Interviewer: The target is a bacterial HIT domain-containing protein: MNDCPFCWIAAGHLSAHHVLQDEHTLAFLDIRPATPGHTLVIPRTHARDLWDITQERHGQVAAMVHRVAALLKAALAPEGLNVRHNTGRAAGQDVPHYHVHVVPRRTGDGLRPGWTPPPAPPQELEQVLARITQAR

The starting binder is: QPFAGSSAEMFRILKRGYNRAGPLTPGEEAEIVALVRKSPDYEDYSEEDLKEMAKFMWEHVQYERARRQQ

Here is the predicted structure of the unmutated complex.
């Protein structure tokens, strides 16, 4: 057991508003919701981030995300959903326990991104792809 | 014993929130920050980020306190 609030929720030592759960995963409401129904989905076994989680546990979380999305659609009739994970502080990761945000969206909810980046030059894409390919 | 070492000490601090309304005190915040700093999972977190984590943990306890109506 780490000093991790999500491990404590999974173990029942810290309360949460549970949405769904199974043997390997847990889904509960975010107490700082971006929109009503903002749900977090976690593995019960601690993994720091996307680089740390095993492929098997990642797949279990993905399956639970799909179940949560169906339930939120039926219960709240949102117009859309965002599904997001942040790995590392540079990406805005707050709790170092792998978690996926499932955020119901509606027109006018105030969360729209403010900017669409322009296309990159093809040579830039080719150079980046070459670096990625070399790491395989 | 459900917790050991730094987790047990942190839970002792957080338990105060089941019996006390209001924000985490600066002293309690500092205690929690010092405890989470010992974990390698938080190595790259700034002191400001750790303070936000401490407040986050406290908010979970305060939510439970409000739910119990005492």
């Amino acid at each position: 057991m780490n000093d991790c609030p999500f491990c404590w929720i999974a173990a029942g030592h810290l309360s949460a508003h549970h949405v769904l759960q199974d043997e390997h995963t847990l889904a509960f409401l975010d107490i700082r919701p971006a929109t009503p129904g903002h749900t977090l989905v976690i593995p019960r076994t601690h993994a720091r981030d996307l680089w740390d989680i095993t492929q098997e546990r990642h797949g279990q979380v993905a399956a639970m995300v799909h179940r949560v999305a169906a339930l939120l659609k039926a219960a709240l009739a949102p117009e859309g959903l965002n599904v997001r994970h942040n790995t590392g502080r540079a990406a805005g990761q707050d709790v170092p326990h792998y978690h996926v945000h499932v955020v119901p969206r509606r027109t006018g909810d105030g969360l729209r991104p403010g900017w669409t980046p322009p296309p990159a030059p093809p040579q830039e894409l080719e150079q980046v792809l070459a670096r990625i390919t070399q790491a395989r | 014993q459900p917790f050991a070492g730094s987790s047990a000490e942190m839970f002792r601090i957080l338990k105060r929130g089941y019996n006390r309304a209001g924000p985490l005190t600066p002293g309690e915040e500092a205690e929690i920050v010092a405890l989470v700093r010992k974990s390698p999972d938080y190595e790259d977190y700034s002191e400001e980020d750790l303070k936000e984590m401490a407040k986050f943990m406290w908010e979970h306890v305060q939510y439970e306190r409000a739910r119990r109506q005492q």

Designer: Every structure and binding outcome here is a computed prediction, not a measurement.

Interviewer: In the first trial, is the binder's Leu14Ala variant predicted to bind better?

Designer: No, it is predicted to be worse, so the starting design remains the running best. Leu14, in the binder's first helix, rests against the target's Trp8, and with alanine there is no reliable bound structure. A methyl group is probably too short to cover that broad aromatic ring.

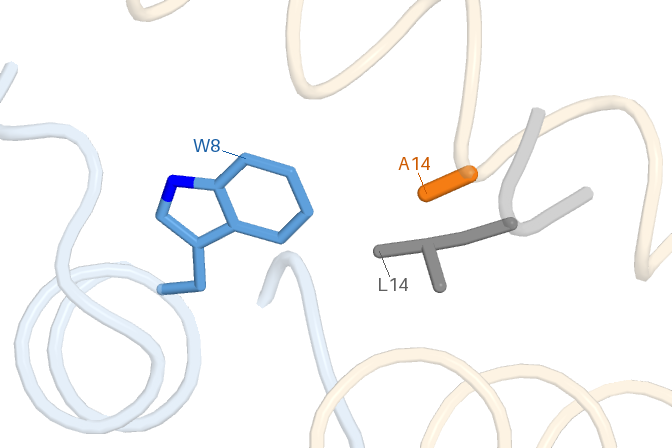
Leu14Ala beside target Trp8, with the old side chain in gray, the new one in orange and the target's in blue. Dashes in these pictures mark polar contacts in a single prediction; the text goes by what most predictions agree on, which may be fewer bonds.

Interviewer: With Ser7Trp, Ser46Thr and Met53Lys, does the binder become less sticky toward the target?

Designer: Yes, it is predicted to be less sticky, and the mutations are dropped. Ser7 in the first helix hydrogen-bonds to target Asp3, Met53 in the third lies against target Pro5 and Val95, and loop residue Ser46 has no lasting contact. The variant cannot be placed with confidence. Tryptophan may crowd a polar site, or lysine may bring charge into a nonpolar patch.

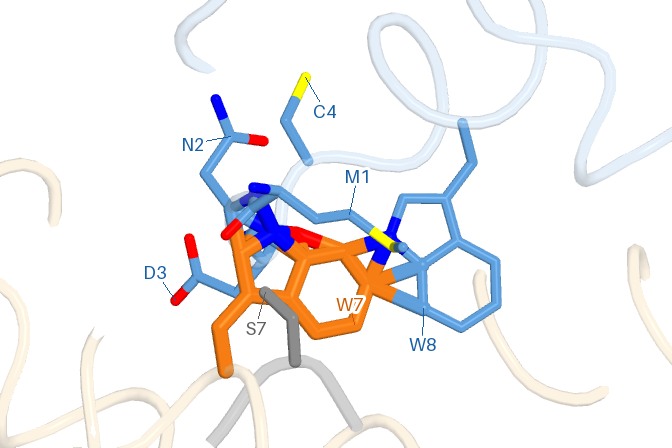
Ser7Trp with target Met1, Asn2, Asp3, Cys4 and Trp8.

Interviewer: Do Leu35Met, Tyr42Gln and Tyr63Trp make it bind better?

Designer: No, predicted binding is worse, so none is kept. Binder Leu35, in the second helix, only grazes target Asp3. The loop's Tyr42 hydrogen-bonds to that residue's backbone and leans on target Pro96, while Tyr63 in the third helix meets target His17 and Ile31. Losing the ring at 42 could matter, but the variant's placement is uncertain and no single mutation can be blamed.

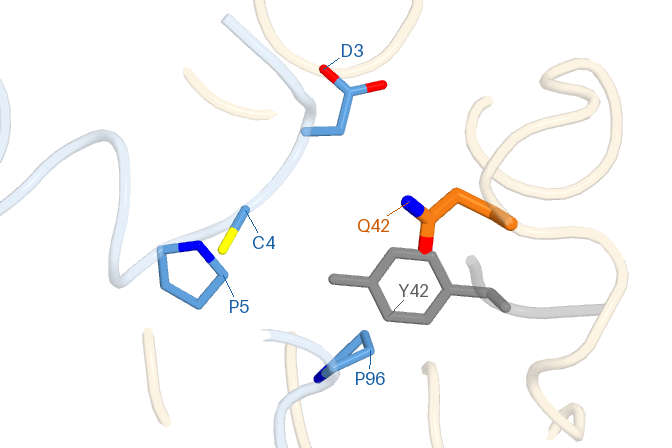
Tyr42Gln, overlaid on the earlier design's pose, with target Asp3, Cys4, Pro5 and Pro96.

Interviewer: How does Met10Ile look for binding?

Designer: Very promising: predicted binding improves greatly, and this becomes the running best. Isoleucine touches target Asp3 and Trp8 from the first helix, just as methionine does. Elsewhere, binder Asp41 gains a hydrogen bond to target Asn2, Tyr42 settles against target Asp3, and Tyr45 bonds to the backbone of target Asp94. My inference is that the stiffer, branched side chain helps the whole binder seat more closely.

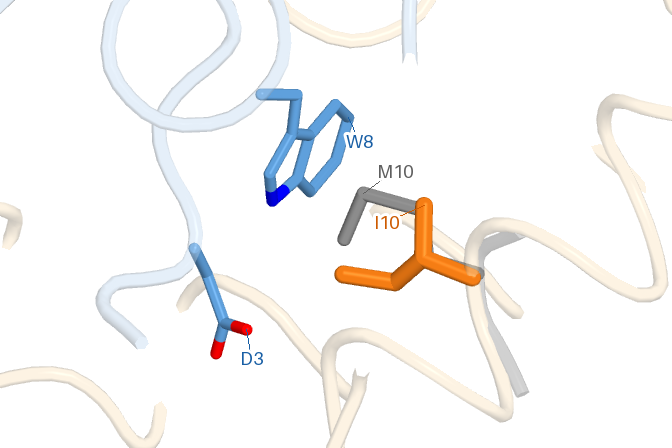
Met10Ile with target Asp3 and Trp8.

Interviewer: Does the variant with Ala4Ser and Tyr45Phe lose or gain affinity relative to the running best?

Designer: Neither, by prediction, so it is set aside. Both positions lie in binder loops. Ser4 brushes target Met1, where alanine has no steady partner. Phe45 cannot hydrogen-bond to target Asp94, but lies against it, along with Arg89 and Pro96. Binder Asp44 gains contact with target Arg89, while the bonds from Ser6 to target Asp3 and from Asp41 to target Asn2 disappear.

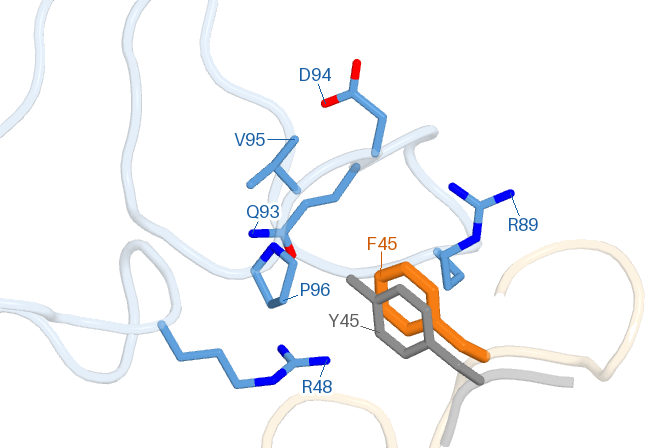
Tyr45Phe with target Arg48, Arg89, Asp94 and Pro96.

Interviewer: Could Tyr45Phe alone boost binding?

Designer: No, binding is expected to stay level, and tyrosine stays. The ring still meets target Arg89 and Pro96, though the bond to Asp94 goes, as does one from binder Glu64 to target Ser15. The hydroxyl therefore seems dispensable.

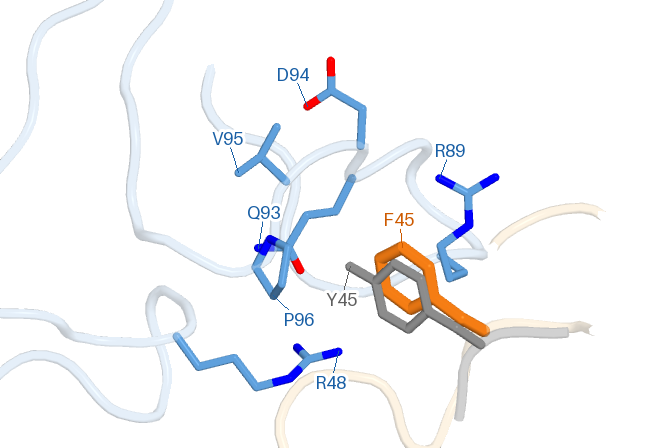
Tyr45Phe among target Arg89, Asp94, Val95 and Pro96.

Interviewer: Is the variant combining Tyr45Phe, Tyr63Leu and Arg68Glu predicted to be the better binder?

Designer: No, it is predicted to be comparable, and the running best holds. Phe45 again trades its hydrogen bond for packing. In the third helix, position 63 shifts from target Ile31 to His17, and position 68 has no steady contact with either charge. Binder Glu64 gains a bond to the backbone of target Ser15, while Asp41 loses its bond to target Asn2.

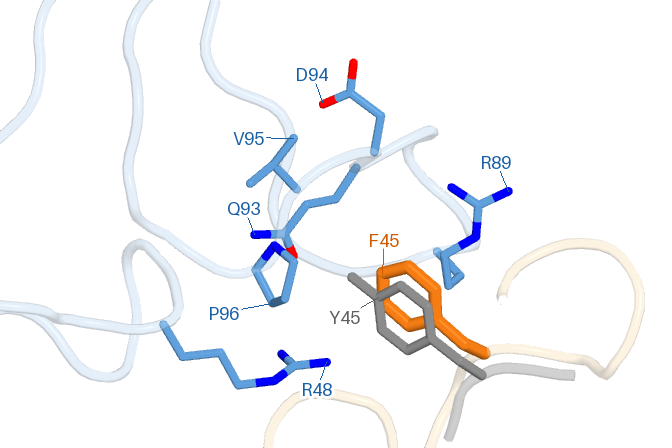
Tyr45Phe near target Arg89, Gln93, Asp94 and Pro96.

Interviewer: With Ser7Asn, Ser39Tyr and Asp41Ser, does the binder become less sticky?

Designer: Yes, far less sticky in the prediction, so these are discarded. Binder Ser7 hydrogen-bonds to target Asn2, Asp3 and Trp8. In the loop, Ser39 skims target Asp3, and Asp41 bonds to target Asn2, His46 and, through its own backbone, Arg48. No dependable complex emerges for the variant. Hydrogen bonds need precise reach, so resizing position 7 or 41 may break them, though a bulky Tyr39 could also interfere.

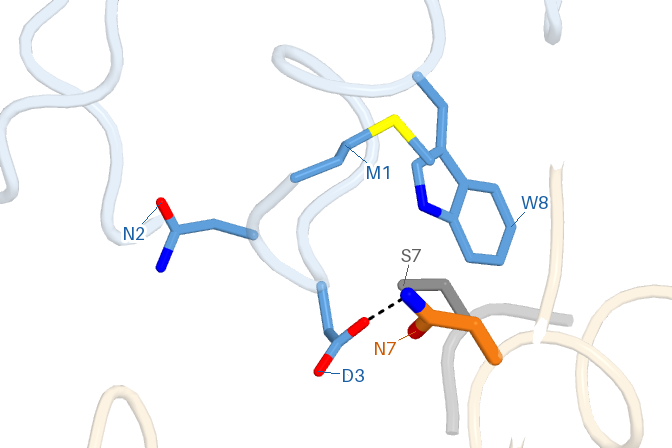
Ser7Asn with target Met1, Asn2, Asp3 and Trp8.

Interviewer: Do Phe3Leu and Leu35Ile make it bind better?

Designer: Yes, predicted binding goes up, and both join Ile10 in the running best. Phe3, in the binder's opening loop, touches target Met1, Trp8 and His13, whereas leucine keeps only His13, and binder Gln1 picks up Met1. Position 35 still only grazes target Asp3. These contacts do not readily explain the gain.

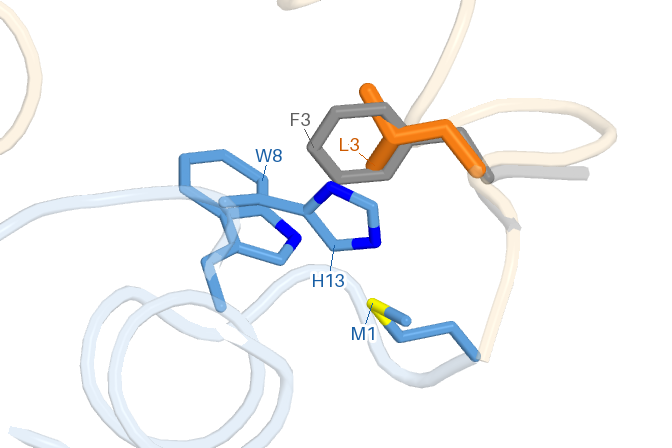
Phe3Leu with target Met1, Trp8 and His13.

Interviewer: How do Leu3Met, Lys55Asp and Glu64Gln look for binding?

Designer: Unremarkable, with predicted binding about unchanged, so they are not adopted. Met3 reaches target Trp8 as well as His13. In the third helix, position 55 has no steady partner either way, and Gln64 gives up hydrogen bonds with target Ser15 to rest on target Leu14. Binder Glu59 gains target Ile31, but Gln1 and Phe11 lose target Met1 and His13, respectively. The changes may offset one another.

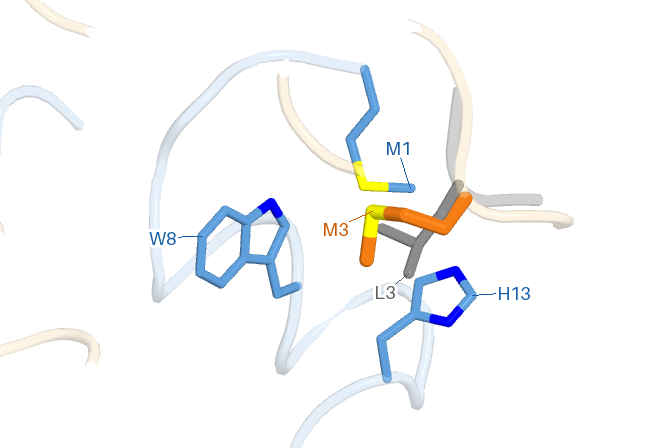
Leu3Met with target Met1, Trp8 and His13.

Interviewer: Does pairing Phe56Tyr with Glu64Gln lose or gain affinity?

Designer: Neither gain nor loss is predicted, and the running best stands. Tyr56, in the third helix, keeps phenylalanine's contacts with the target's nonpolar Pro5, Phe6 and Val95 and adds Arg32. Gln64 again exchanges target Ser15 for target Leu14, and the same contacts of binder Gln1 and Phe11 vanish.

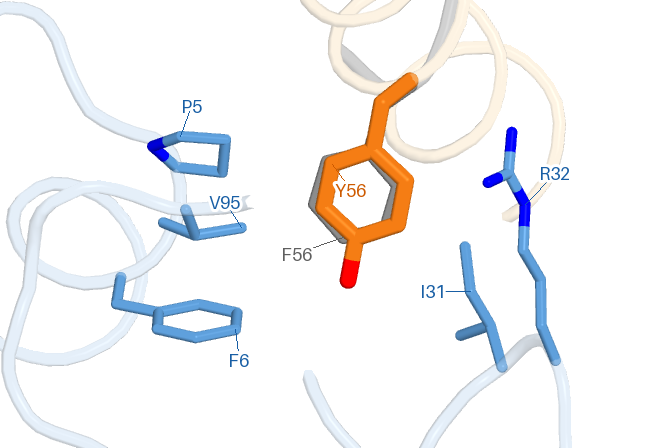
Phe56Tyr with target Pro5, Phe6, Ile31, Arg32 and Val95.

Interviewer: Could Ala4Ser by itself boost binding?

Designer: No, computed binding stays about level, so alanine remains. Neither side chain steadily engages the target from this loop, which presumably leaves the added hydroxyl little to contribute.

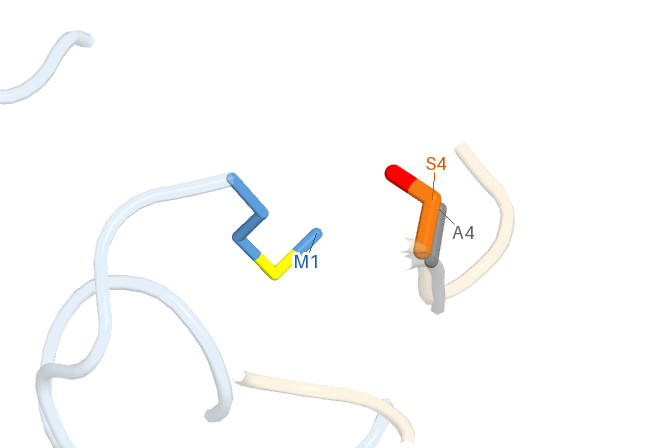
Ala4Ser with target Met1.

Interviewer: Is the variant with Ile10Val, Phe11Ala and Asp44Asn predicted to be the better binder?

Designer: No, it is predicted to be far worse, and it is dropped. In the first helix, Ile10 touches target Asp3 and Trp8, and Phe11 covers target Trp8, His13 and Leu14. The loop's Asp44 forms a salt bridge with target Arg48. The variant has no trustworthy bound arrangement. It sheds both nonpolar surface and a charge pair, and either loss could be responsible.

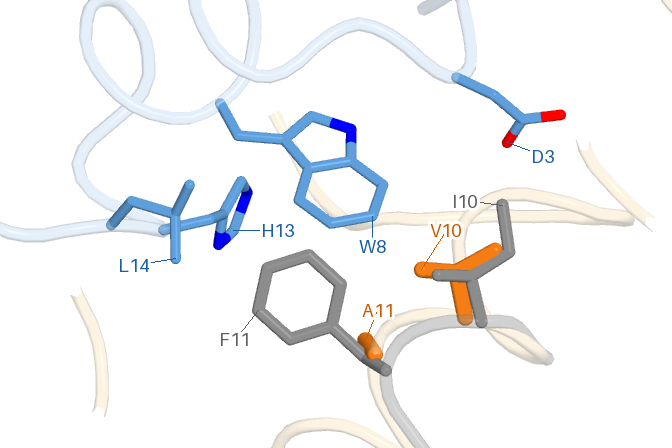
Ile10Val and Phe11Ala with target Asp3, Trp8, His13 and Leu14.

Interviewer: With Leu3Met, Phe11Met and Phe56Tyr, does the binder become less sticky?

Designer: No, it is predicted to be stickier, making this the running best. Met3 adds target Trp8 to its His13 contact, while Met11 releases His13 but keeps target Trp8 and Leu14. Tyr56 retains the ring's contacts and extends to target Ile31 and Arg32, and binder Gln1 loses target Met1. Flexible methionines may fit well together around Trp8. Only Phe11Met is new to these trials, but it is not isolated, so the credit belongs to the combination.

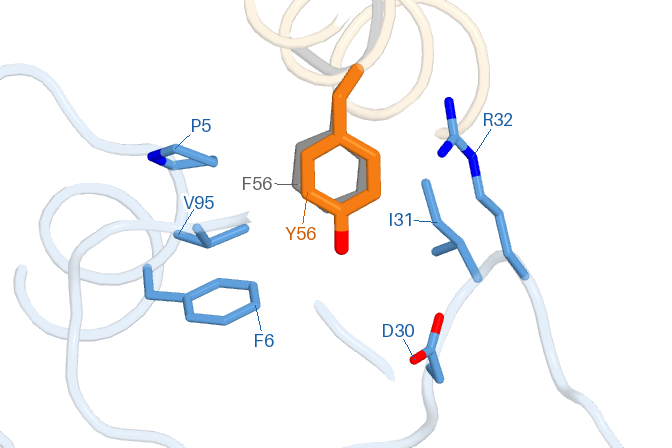
Phe56Tyr with target Pro5, Phe6, Asp30, Ile31, Arg32 and Val95.

Interviewer: Do Ala4Ser, Tyr45Phe and Glu64Gln make this design bind better?

Designer: No, modelled binding stays about the same, and none carries forward. Position 4 still lacks a steady partner, Phe45 lies against target Asp94 instead of bonding to it, and Gln64 leaves target Ser15 for target Leu14. Those hydrogen bonds may add little because water can satisfy the same groups.

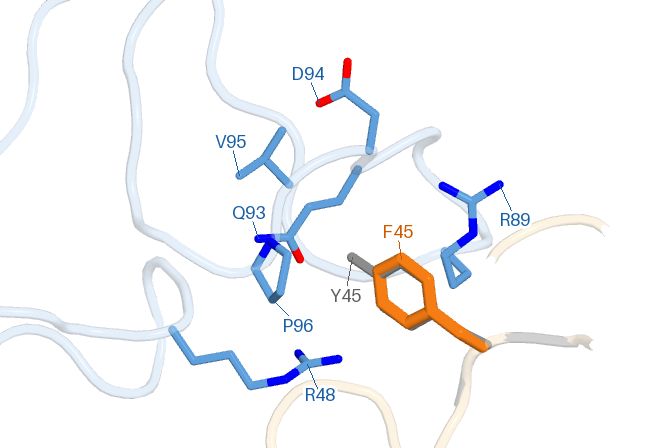
Tyr45Phe beside target Arg48, Arg89, Asp94 and Pro96.

Interviewer: How do Val36Leu and Tyr45Phe look?

Designer: Unremarkable: predicted binding is much the same, so the running best is unchanged. Either residue at 36, in the second helix, just skims target Asp3. Phe45 touches target Arg89 and Asp94, losing the hydrogen bond and the Pro96 contact. Binder Asp44 now rests against target Arg89 and bonds to its backbone, perhaps compensating.

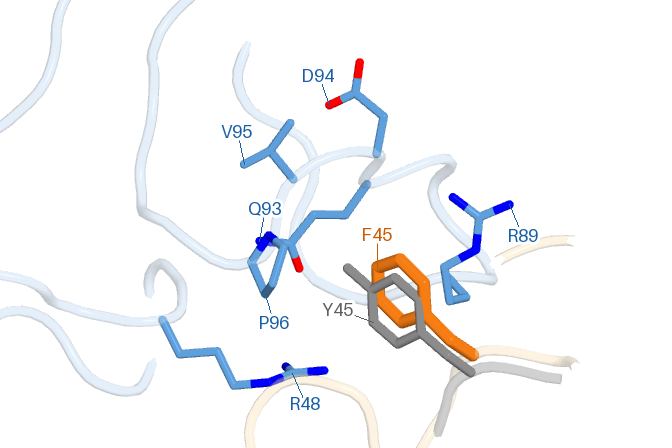
Tyr45Phe with target Arg89, Asp94, Val95 and Pro96.

Interviewer: Does the variant with Ile10Tyr and Glu64Pro lose or gain affinity?

Designer: It loses a great deal of predicted affinity and is not kept. Tyr10 adds target Pro5 to Asp3 and Trp8, while Pro64 loses the bonds to target Ser15. Binder Met11, Lys15 and Tyr18 gain contacts with target His13, Leu14 and Ser15, respectively, but Gln1 and Met3 let go of His13, and Met3 of Trp8 too. The large ring may displace the binder's opening loop, or proline may distort the third helix.

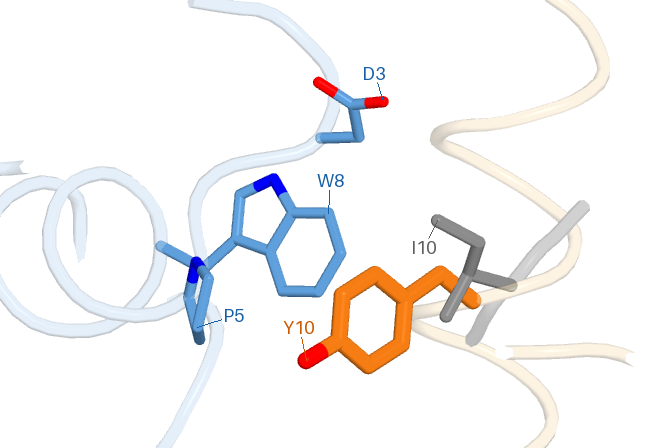
Ile10Tyr with target Asp3, Pro5 and Trp8.

Interviewer: Which design is best overall?

Designer: The one carrying Phe3Met, Met10Ile, Phe11Met, Leu35Ile and Phe56Tyr, predicted to bind far better than the start: QPMAGSSAEIMRILKRGYNRAGPLTPGEEAEIVAIVRKSPDYEDYSEEDLKEMAKYMWEHVQYERARRQQ

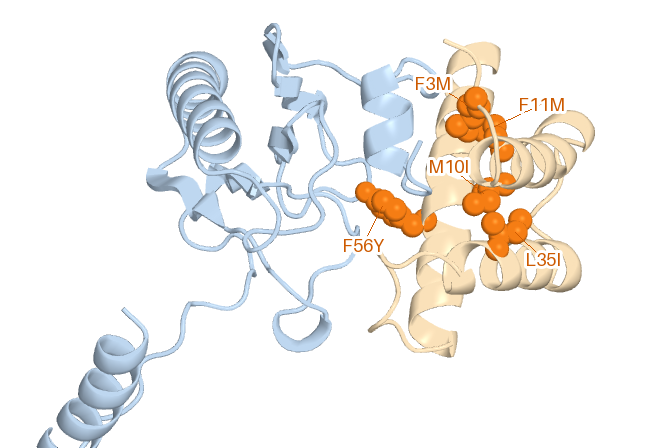
The final complex, with the target pale blue, the binder pale orange and side chains that differ from the start as orange spheres.

Interviewer: What does this target want from a binder?

Designer: The predictions favor nonpolar side chains around target Trp8. The clearest evidence is for isoleucine at binder position 10 and leucine at 14, while methionines at 3 and 11 do well in combination with Tyr56. That aromatic ring and binder Met53 cover the target's Pro5 and Val95.

The favored designs also keep a polar network: binder Ser7 and Tyr42 at target Asp3, Asp41 at target Asn2 and His46, and acidic residues at 44, 49 and 59 facing target Arg48, Arg89 and Arg32. Serine at binder position 4, phenylalanine at 45 and glutamine at 64 appear tolerated, without evident benefit.

The predictions argue against trimming binder Leu14 to alanine. Less certainly, because these mutations come in groups, they discourage enlarging Ser7, resizing Ile10, cutting back position 11 or 42, removing the charge at 41 or 44, adding one at 53, and putting proline in the third helix.